The nanobody covered a mostly β-stranded face of a DUF4279 domain-containing protein from Amycolatopsis. There the target's hydrophobic Trp12, Trp49, Phe93 and Met127 lay among its charged Lys14, Arg18, Glu97 and Asp125. Every structure and outcome described here was computed, and none was confirmed by experiment.

Target sequence: MGEIDYRTQGSWAKVSLRVPLGALSLEQVERIVGRPTDLDGRGRPSDHWWIVDFYGKEGESLERQLDLLAEMICTYREGLIEVGRQADGINVFIGWEPRRGQDSVGFDANLISSLAEIGGRIILDIMTDDCDHDCESIS

Starting nanobody: EVQLVESGGGLVQAGGSLRLSCAASGSDFDPDFMGWYRQAPGKQRVVVASIYDDGVTYYSNSVKGRFTISRDNAKNTVYLQMNSLKPEDTAVYYCWLRTFDLEQYWGQGTQVTVSS

This is the structural model for those sequences.
């Protein structure tokens, strides 16, 4: 696999649903939700979080990952509502490198309603390209 | 509390290479995002490169193709291999880390100086 060339690739995104375990054990959260945690970057269950990652090997688009998130919430609705009550919330983490110049993301009403129901919040982590040394002044 | 220990900075001739390292230590943290910022004299601190715990990377356009970020999750250590250095890369380089619960930690910075 070759290196990614930002100038030719457009945007990428990583969507992850994250539940802090808090006073609950991982086993307790897995039983309440009905789904095992995904593994962390060390290839093992996180010590402090129950996680679902929506970014696959093929680099699914942000929109596709949001669709997968909505489908997952629908599938595990009762468990996610319950764990949302017991934990200090549910985080939807979105790491996003927008296309240069202008890009956009939309959240439809179904996803917004689903997040509100489970007590989810969105954390949007945007990577931008900054001008280091060669910016021209406008004067 | 998380502590970041940087190493590898210094003085180098243009065209040369340096490798920065940053090890994170502490109790009860889950590092999500690690990376490097830099601050040239009189300028704002800006991102250089960053890496998620699953290996997804970002590079600023000014360093793409010359710098490589990598990460050893078992050691909570991030590396920046800097090749083909230019005088414009002269800056204080800061390691940073963000945890899953959005706490951010910064290193003290290490000076990189590239002479012409």
């Amino acid at each position: 696999m070759g290196e990614i060339d930002y100038r030719t690739q457009g945007s990428w995104a990583k969507v992850s649903l994250r539940v802090p375990l808090g006073a609950l054990s991982l086993e307790q959260v897995e039983r309440i939700v009905g789904r095992p945690t995904d593994l962390d970057g060390r290839g093992r269950p996180s010590d402090h979080w129950w996680i679902v990652d929506f970014y696959g090997k093929e680099g699914e688009s942000l929109e596709r990952q949001l669709d997968l998130l909505a489908e997952m919430i629908c599938t595990y609705r009762e468990g996610l509502i319950e764990v949302g009550r017991q934990a200090d919330g549910i985080n939807v983490f979105i790491g996003w490198e927008p296309r240069r110049g202008q890009d956009s993301v939309g959240f439809d009403a179904n996803l917004i309603s689903s997040l509100a129901e489970i007590g989810g919040r969105i954390i949007l982590d945007i990577m931008t390209d900054d001008c280091d040394h060669d910016c021209e002044s406008i004067s | 509390e998380v502590q970041l220990v940087e190493s590898g900075g210094g003085l180098v001739q243009a065209g040369g290479s340096l490798r920065l390292s940053c090890a994170a230590s502490g109790s009860d943290f889950d590092p999500d995002f690690m990376g490097w910022y830099r601050q040239a004299p009189g300028k704002q601190r800006v991102v250089v490169a960053s890496i998620y715990d699953d290996g997804v990377t970002y590079y600023s356009n000014s360093v793409k193709g010359r710098f490589t970020i990598s990460r050893d999750n078992a050691k909570n250590t991030v590396y920046l291999q800097m090749n083909s250095l230019k005088p414009e890369d002269t800056a204080v380089y800061y390691c940073w880390l963000r945890t899953f619960d959005l706490e951010q930690y910064w290193g003290q910075g290490t000076q990189v100086t590239v002479s012409s």

Numbering ran sequentially along each chain, without an antibody scheme. Each mutant was made from, and compared with, the best design so far, the incumbent. Below, replaced residues are always the binder's, and the partners they touched are the target's.

In p.Asp30Leu/p.Tyr58Ile, CDR1 gave up an aspartate hydrogen-bonded to His48 and Trp49, and CDR2 a tyrosine that lay against Glu97, Met127 and Thr128 and bonded to the Thr128 backbone. With these replacements present, the predicted hold loosened. Leu30 only grazed the target and Ile58 met Trp12 and Met127 in a shifted pose, suggesting that nonpolar contact could not repay the lost hydrogen bonds.

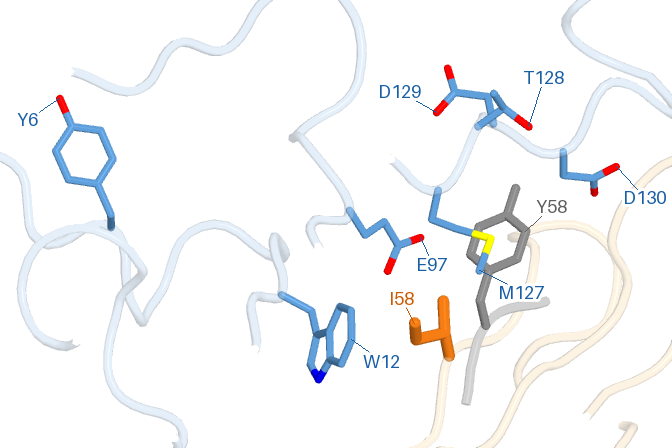
Replacement p.Tyr58Ile (old side chain gray, new orange) is shown with target Trp12, Met127 and Thr128 (blue). In every panel, a dashed line is a polar contact in that particular model; the text goes by what most predictions agree on, which may be fewer bonds.

The same residues, with the same partners, were changed in p.Asp30Tyr/p.Tyr58Leu. The computed outcome was a decline. The binder moved, Tyr30 bonded to the Arg44 backbone, and Leu58 touched only Trp12, probably leaving the Thr128 loop poorly anchored.

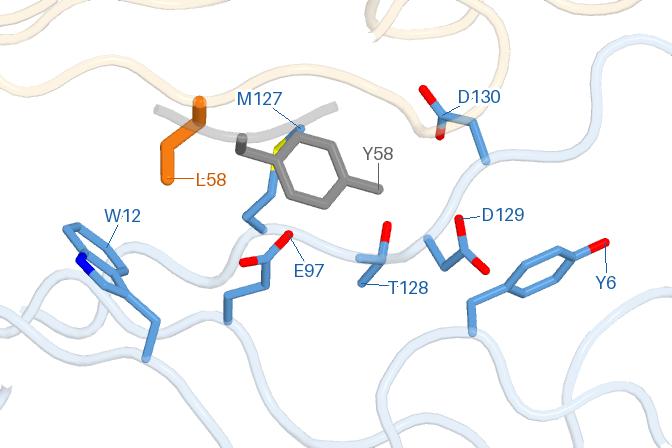
Replacement p.Tyr58Leu is shown with target Trp12, Glu97 and Thr128.

Mutant p.Phe33Leu/p.Asp53Ala/p.Tyr59Trp/p.Arg98Asn altered, respectively, packing against Met127, a salt bridge to Lys14, a backbone bond to Tyr6 and a salt bridge to Asp125. It produced weaker predicted binding. No reliable pose emerged, although losing the charge pairs was a plausible cause.

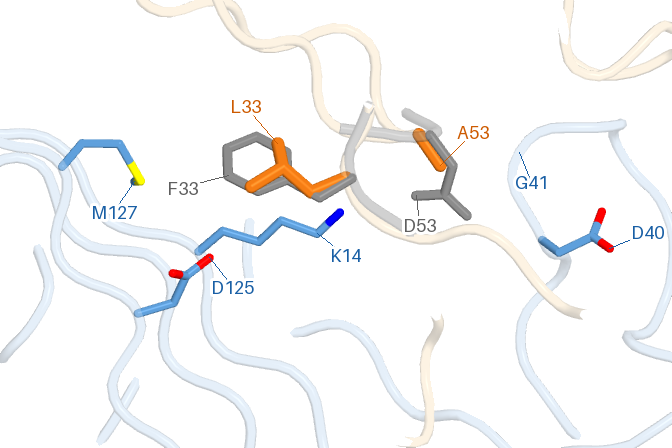
Replacements p.Asp53Ala/p.Phe33Leu are overlaid on the incumbent's pose near target Lys14 and Met127.

In p.Asp28Arg/p.Asp30Glu/p.Tyr52Phe/p.Leu102Asn, both aspartates had sat by His48, and Leu102 against Ile123. Tyr52 had nestled among Trp12, Lys14, Phe93 and Met127 while bonding to Asp125. Modeling suggested looser binding than the incumbent's. The placement was uncertain, so the missing Tyr52 hydroxyl was only one suspect.

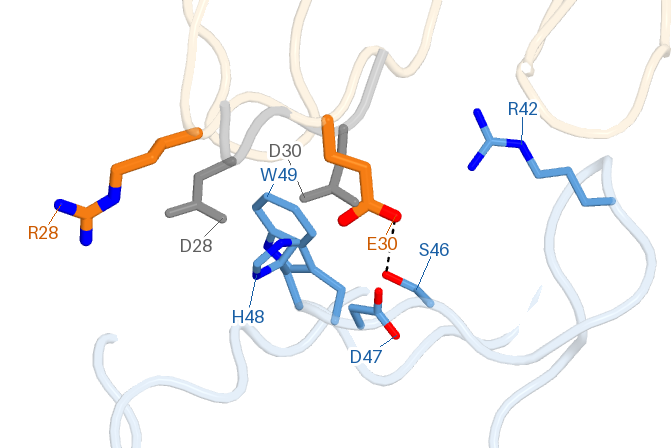
Replacements p.Asp30Glu/p.Asp28Arg are shown with target His48 and Trp49.

Mutant p.Asp30Thr/p.Val56Leu/p.Tyr58Leu/p.Asp101Tyr exchanged aspartates beside Trp49, a valine against Trp12 and Tyr55, and the tyrosine bonded to Thr128. Its predicted affinity sank below the incumbent's. Without a dependable structure, the cause remained open.

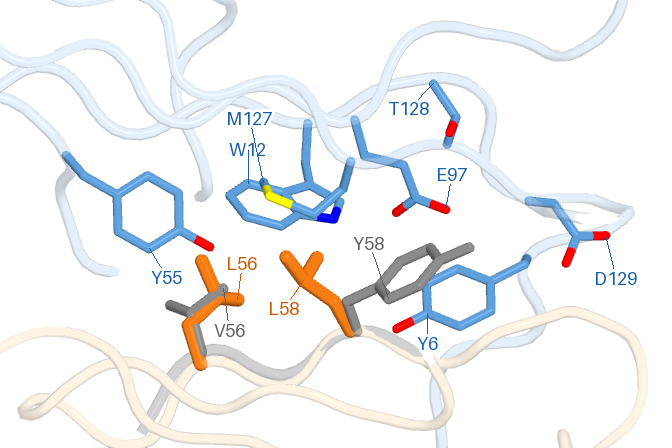
Replacements p.Tyr58Leu/p.Val56Leu are overlaid on the incumbent's pose near target Trp12, Tyr55 and Thr128.

In p.Asp30His/p.Leu102Trp, the aspartate had bonded to His48 and Trp49, and the CDR3 leucine had touched Ile123. With both replaced, the modeled hold loosened. Trp102 additionally reached Phe93 and Arg121, but His30 made no hydrogen bond, and the shifted binder's Tyr52 lost Asp125 and Met127. Those losses apparently outweighed the added packing.

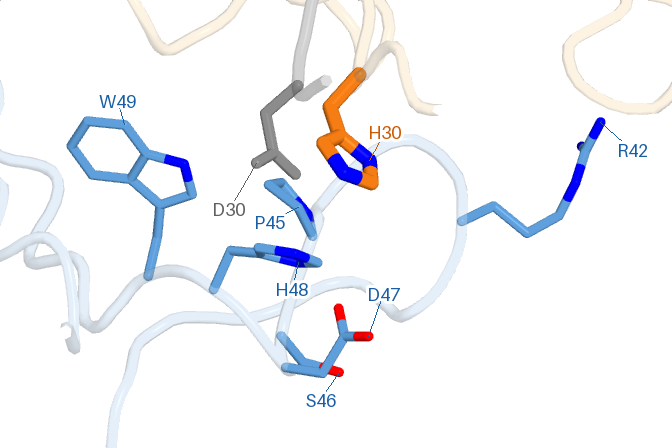
Replacement p.Asp30His is shown with target Pro45, His48 and Trp49.

The change p.Tyr52Gln/p.Phe100Ser removed the CDR2 ring bonded to Asp125 and a CDR3 ring lying against Arg18, Trp49 and Ile51. The outcome was a decline in predicted binding. In an altered pose, Gln52 bonded to Lys14 and Arg18, while Ser100 kept only Trp49. Smaller polar side chains probably covered these hydrophobic patches poorly.

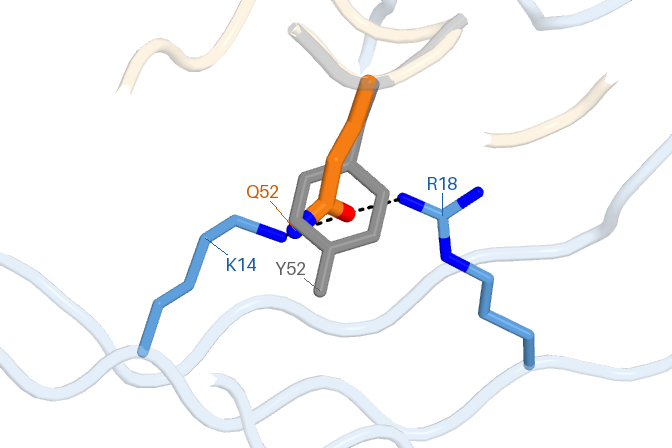
Replacement p.Tyr52Gln is shown near target Lys14 and Arg18, with the incumbent overlaid on the new pose.

Mutant p.Tyr58Val/p.Arg98Tyr replaced the tyrosine at Thr128 and the CDR3 arginine that touched Phe93 and paired with Asp125. It produced weaker computed binding. No pose could be trusted, but neither new side chain could reproduce its predecessor's polar interaction.

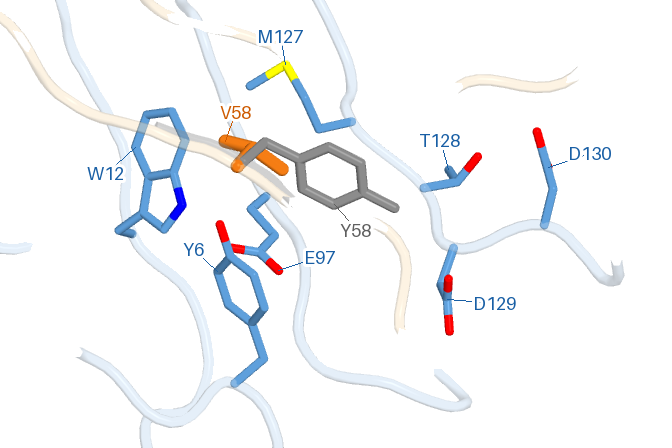
Replacement p.Tyr58Val is overlaid on the incumbent's pose near target Glu97, Met127 and Thr128.

In p.Tyr58Asp/p.Phe100Tyr, the old rings had lain against Glu97 and Met127, and against Arg18 and Trp49, respectively. Modeling suggested far looser binding. The geometry was unresolved, though repulsion between binder Asp58 and target Glu97 may have contributed.

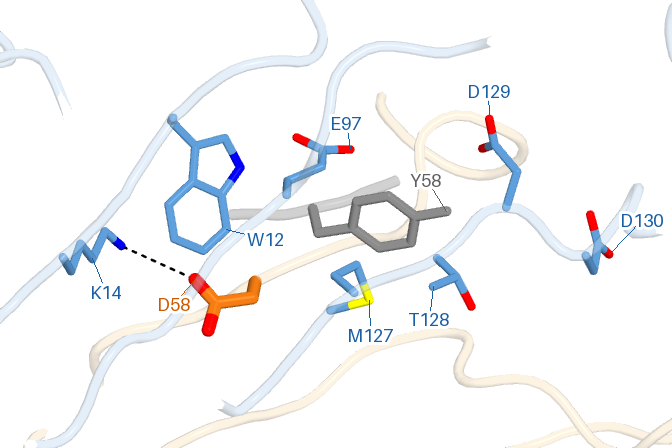
Replacement p.Tyr58Asp is shown with target Glu97, Met127 and Asp129.

Mutant p.Val56Phe/p.Arg98Lys changed the CDR2 valine touching Trp12 and Tyr55 and the arginine paired with Asp125. Its predicted affinity rose above the incumbent's, and both replacements were carried forward. Phe56 kept the valine's partners and added Arg7 and Lys14, Lys98 preserved the salt bridge, and binder Tyr58 gained a bond to Asp129. The larger ring plausibly filled space that valine left open, although its effect was not isolated.

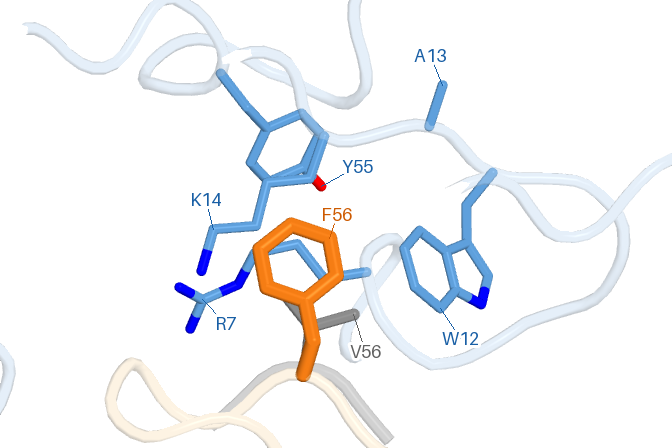
Replacement p.Val56Phe is shown with target Arg7, Trp12, Lys14 and Tyr55.

Mutant p.Phe33Tyr/p.Asp53Gly/p.Tyr58Phe/p.Phe100Leu altered the respective partners of Met127, Lys14, the Thr128 loop and Trp49. With this set present, the predicted hold loosened. In a shifted pose, Tyr33 packed broadly and Leu100 retained its predecessor's partners, but Gly53 lost the salt bridge and Phe58 the bonds to Thr128 and Asp129. These polar losses offered the likeliest explanation.

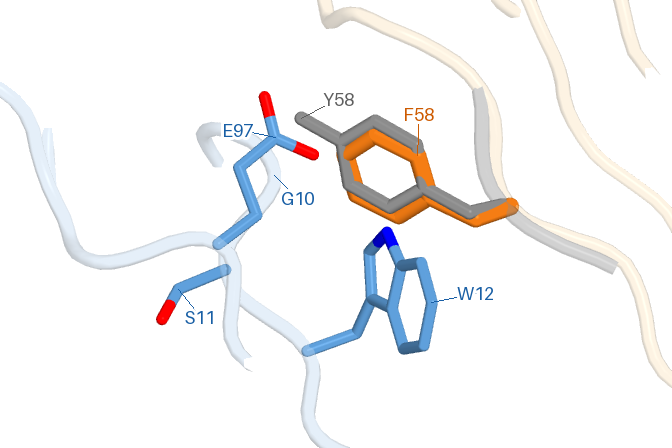
Replacement p.Tyr58Phe is shown near target Trp12 and Glu97, with the incumbent overlaid on the new pose.

In p.Phe33Leu/p.Lys98Arg/p.Phe100Leu/p.Gln104Glu, Phe33 had touched Met127, Lys98 had paired with Asp125, Phe100 had covered Arg18, Trp49 and Ile51, and Gln104 had no steady partner. The computed outcome was a large improvement, and this mutant became the incumbent. The new residues kept those partners except Ile51, and Glu104 remained unengaged. Elsewhere, binder Phe56 reached Tyr6 and binder Thr57 paired backbones with Arg7, while binder Asp53 lost Lys14. The smaller leucines may have let CDR2 settle, but the contacts did not readily explain so large a gain.

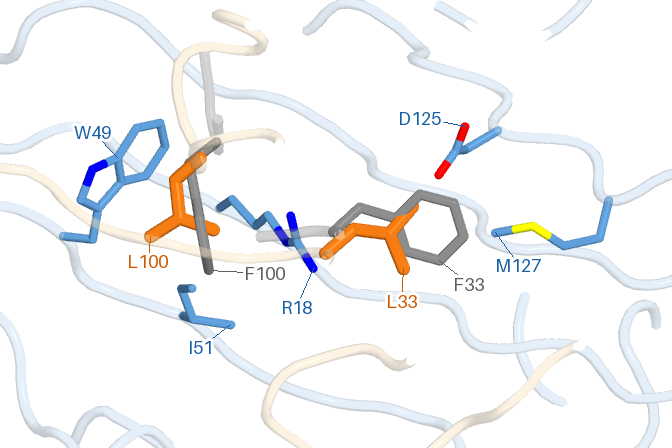
Replacements p.Phe100Leu/p.Phe33Leu are shown with target Arg18, Trp49 and Met127.

Mutant p.Phe29Trp/p.Asp30Ser/p.Tyr52Ser/p.Phe56Tyr changed a phenylalanine without lasting contacts, the aspartate bonded to His48, and both rings against Trp12 and Lys14. It produced far weaker predicted binding. No convincing complex formed, perhaps because serine could not fill the place of Tyr52.

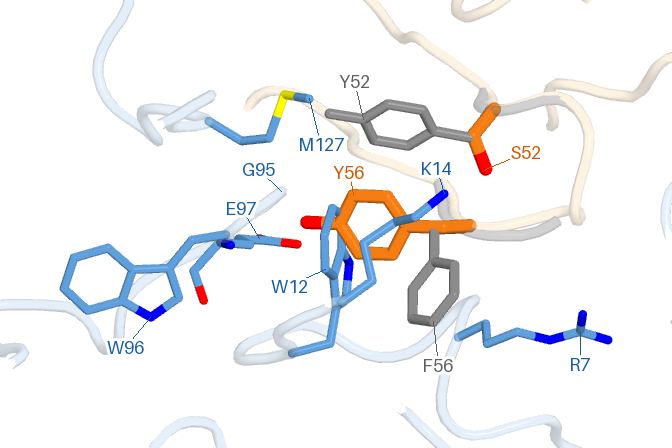
Replacements p.Phe56Tyr/p.Tyr52Ser are overlaid on the incumbent's pose near target Trp12, Lys14 and Met127.

In p.Asp53Asn/p.Asp101Tyr, binder Asp53 no longer had a steady partner, whereas Asp101 rested against Trp49. Modeling suggested much looser binding. The pose was doubtful, and these modest contacts did not account for the drop.

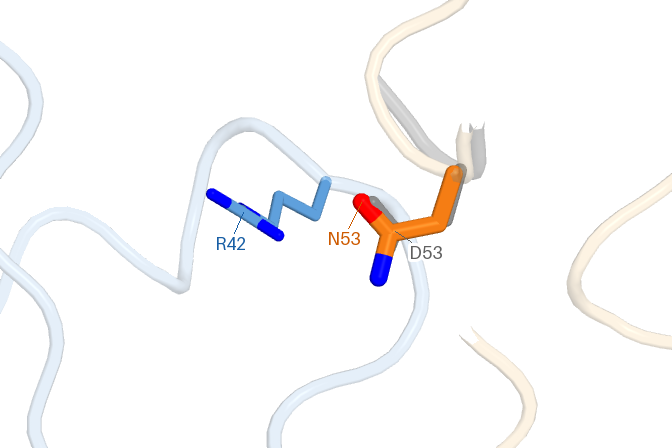
Replacement p.Asp53Asn is overlaid on the incumbent's pose near target Arg42.

Mutant p.Asp54Asn/p.Tyr58Leu removed an aspartate that paired with Lys14, bonded to Arg7 and Tyr55 and lay near the target's Asp53, along with the tyrosine bonded to Thr128 and Asp129. Its predicted affinity sank far below the incumbent's. The binder shifted, and both new residues merely packed. Any relief of charge repulsion was apparently outweighed by the lost polar bonds.

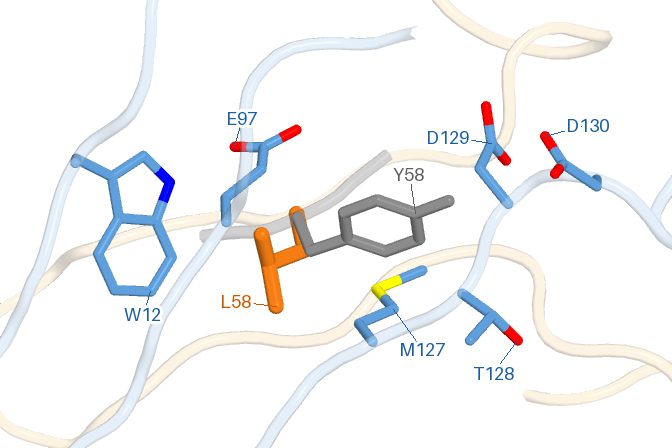
Replacement p.Tyr58Leu is shown with target Trp12, Glu97 and Met127.

In p.Phe56Val/p.Glu104Gln, the ring had spanned Tyr6, Arg7, Trp12, Lys14 and Tyr55, while the glutamate had no regular partner. With these reversions present, the modeled hold loosened greatly. Val56 reached only Trp12 and Tyr55, the pose moved, and binder Asp54 lost its bonds to Arg7 and Tyr55, suggesting that the ring had also braced its neighbors.

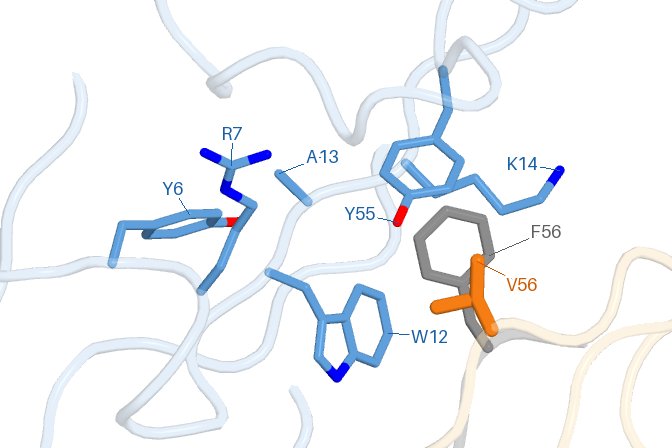
Replacement p.Phe56Val is shown with target Tyr6, Arg7, Trp12 and Tyr55.

The change p.Phe56Val/p.Leu100Phe replaced that same ring and the leucine against Arg18 and Trp49. The predicted outcome was a decline. Phe100 regained Ile51, but Val56 touched only Trp12 and binder Thr57 lost its bond to Arg7, again pointing to the value of a ring at position 56.

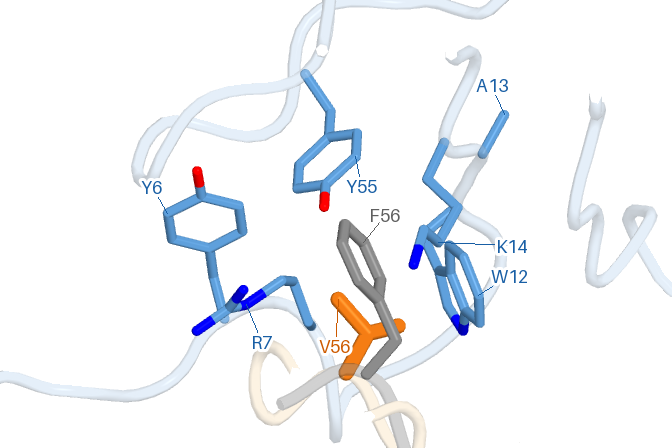
Replacement p.Phe56Val is shown with target Arg7, Trp12 and Lys14.

Mutant p.Tyr58Arg/p.Leu100Ile exchanged the tyrosine bonded to Thr128 and Asp129 and the leucine against Arg18 and Trp49. It produced far weaker computed binding. Arg58 bonded instead to the backbones of Trp96 and Asp125, Ile100 met Pro20, Trp49 and Arg121, and binder Asp30 lost its bond to His48. The new contacts seemingly came at the cost of displacing the binder.

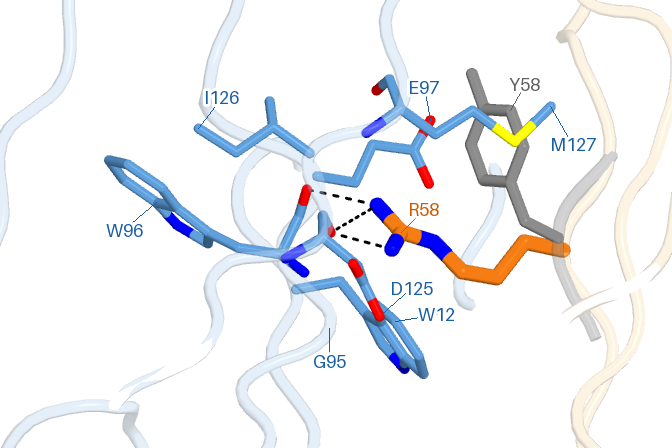
Replacement p.Tyr58Arg is shown near target Trp96 and Asp125, with the incumbent overlaid on the new pose.

The best design overall differed from the start by p.Phe33Leu/p.Val56Phe/p.Phe100Leu/p.Gln104Glu, with Arg98 restored, and was predicted to bind far better, in a confidently modeled pose.

Final nanobody: EVQLVESGGGLVQAGGSLRLSCAASGSDFDPDLMGWYRQAPGKQRVVVASIYDDGFTYYSNSVKGRFTISRDNAKNTVYLQMNSLKPEDTAVYYCWLRTLDLEEYWGQGTQVTVSS

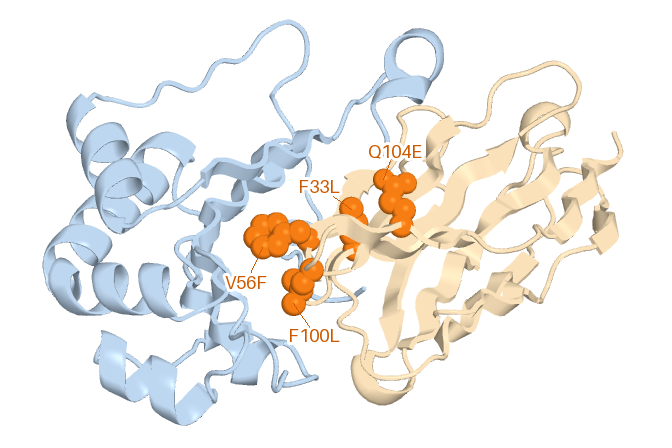
The final complex is shown with the target pale blue, the binder pale orange and side chains that differ from the start as orange spheres.

The predictions favored an aromatic CDR2 at the heart of the interface. Binder Tyr52 covered the hydrophobic strands and bonded to target Asp125, binder Phe56 lay across target Trp12 toward Tyr6 and Arg7, and binder Tyr58 combined packing with bonds to the target backbone at Thr128 and Asp129. Around them, the target was best matched by complementary charges: binder Asp32 for Arg18, Asp54 for Lys14, and arginine or lysine at position 98 for Asp125. Binder Asp30 and Asp101 suited the edge by target Trp49, and leucines at binder positions 33, 100 and 102 sufficed against Met127, Trp49 and Ile123.

The predictions disfavored every mutant that replaced binder Asp30, Tyr52, Asp53, Asp54, Tyr58, Asp101 or Leu102, removed the charge at position 98, or returned Phe56 to valine. Because replacements always came in groups, these preferences remained inferences. Together they favored adding packing where the existing hydrogen bonds and pose could be kept.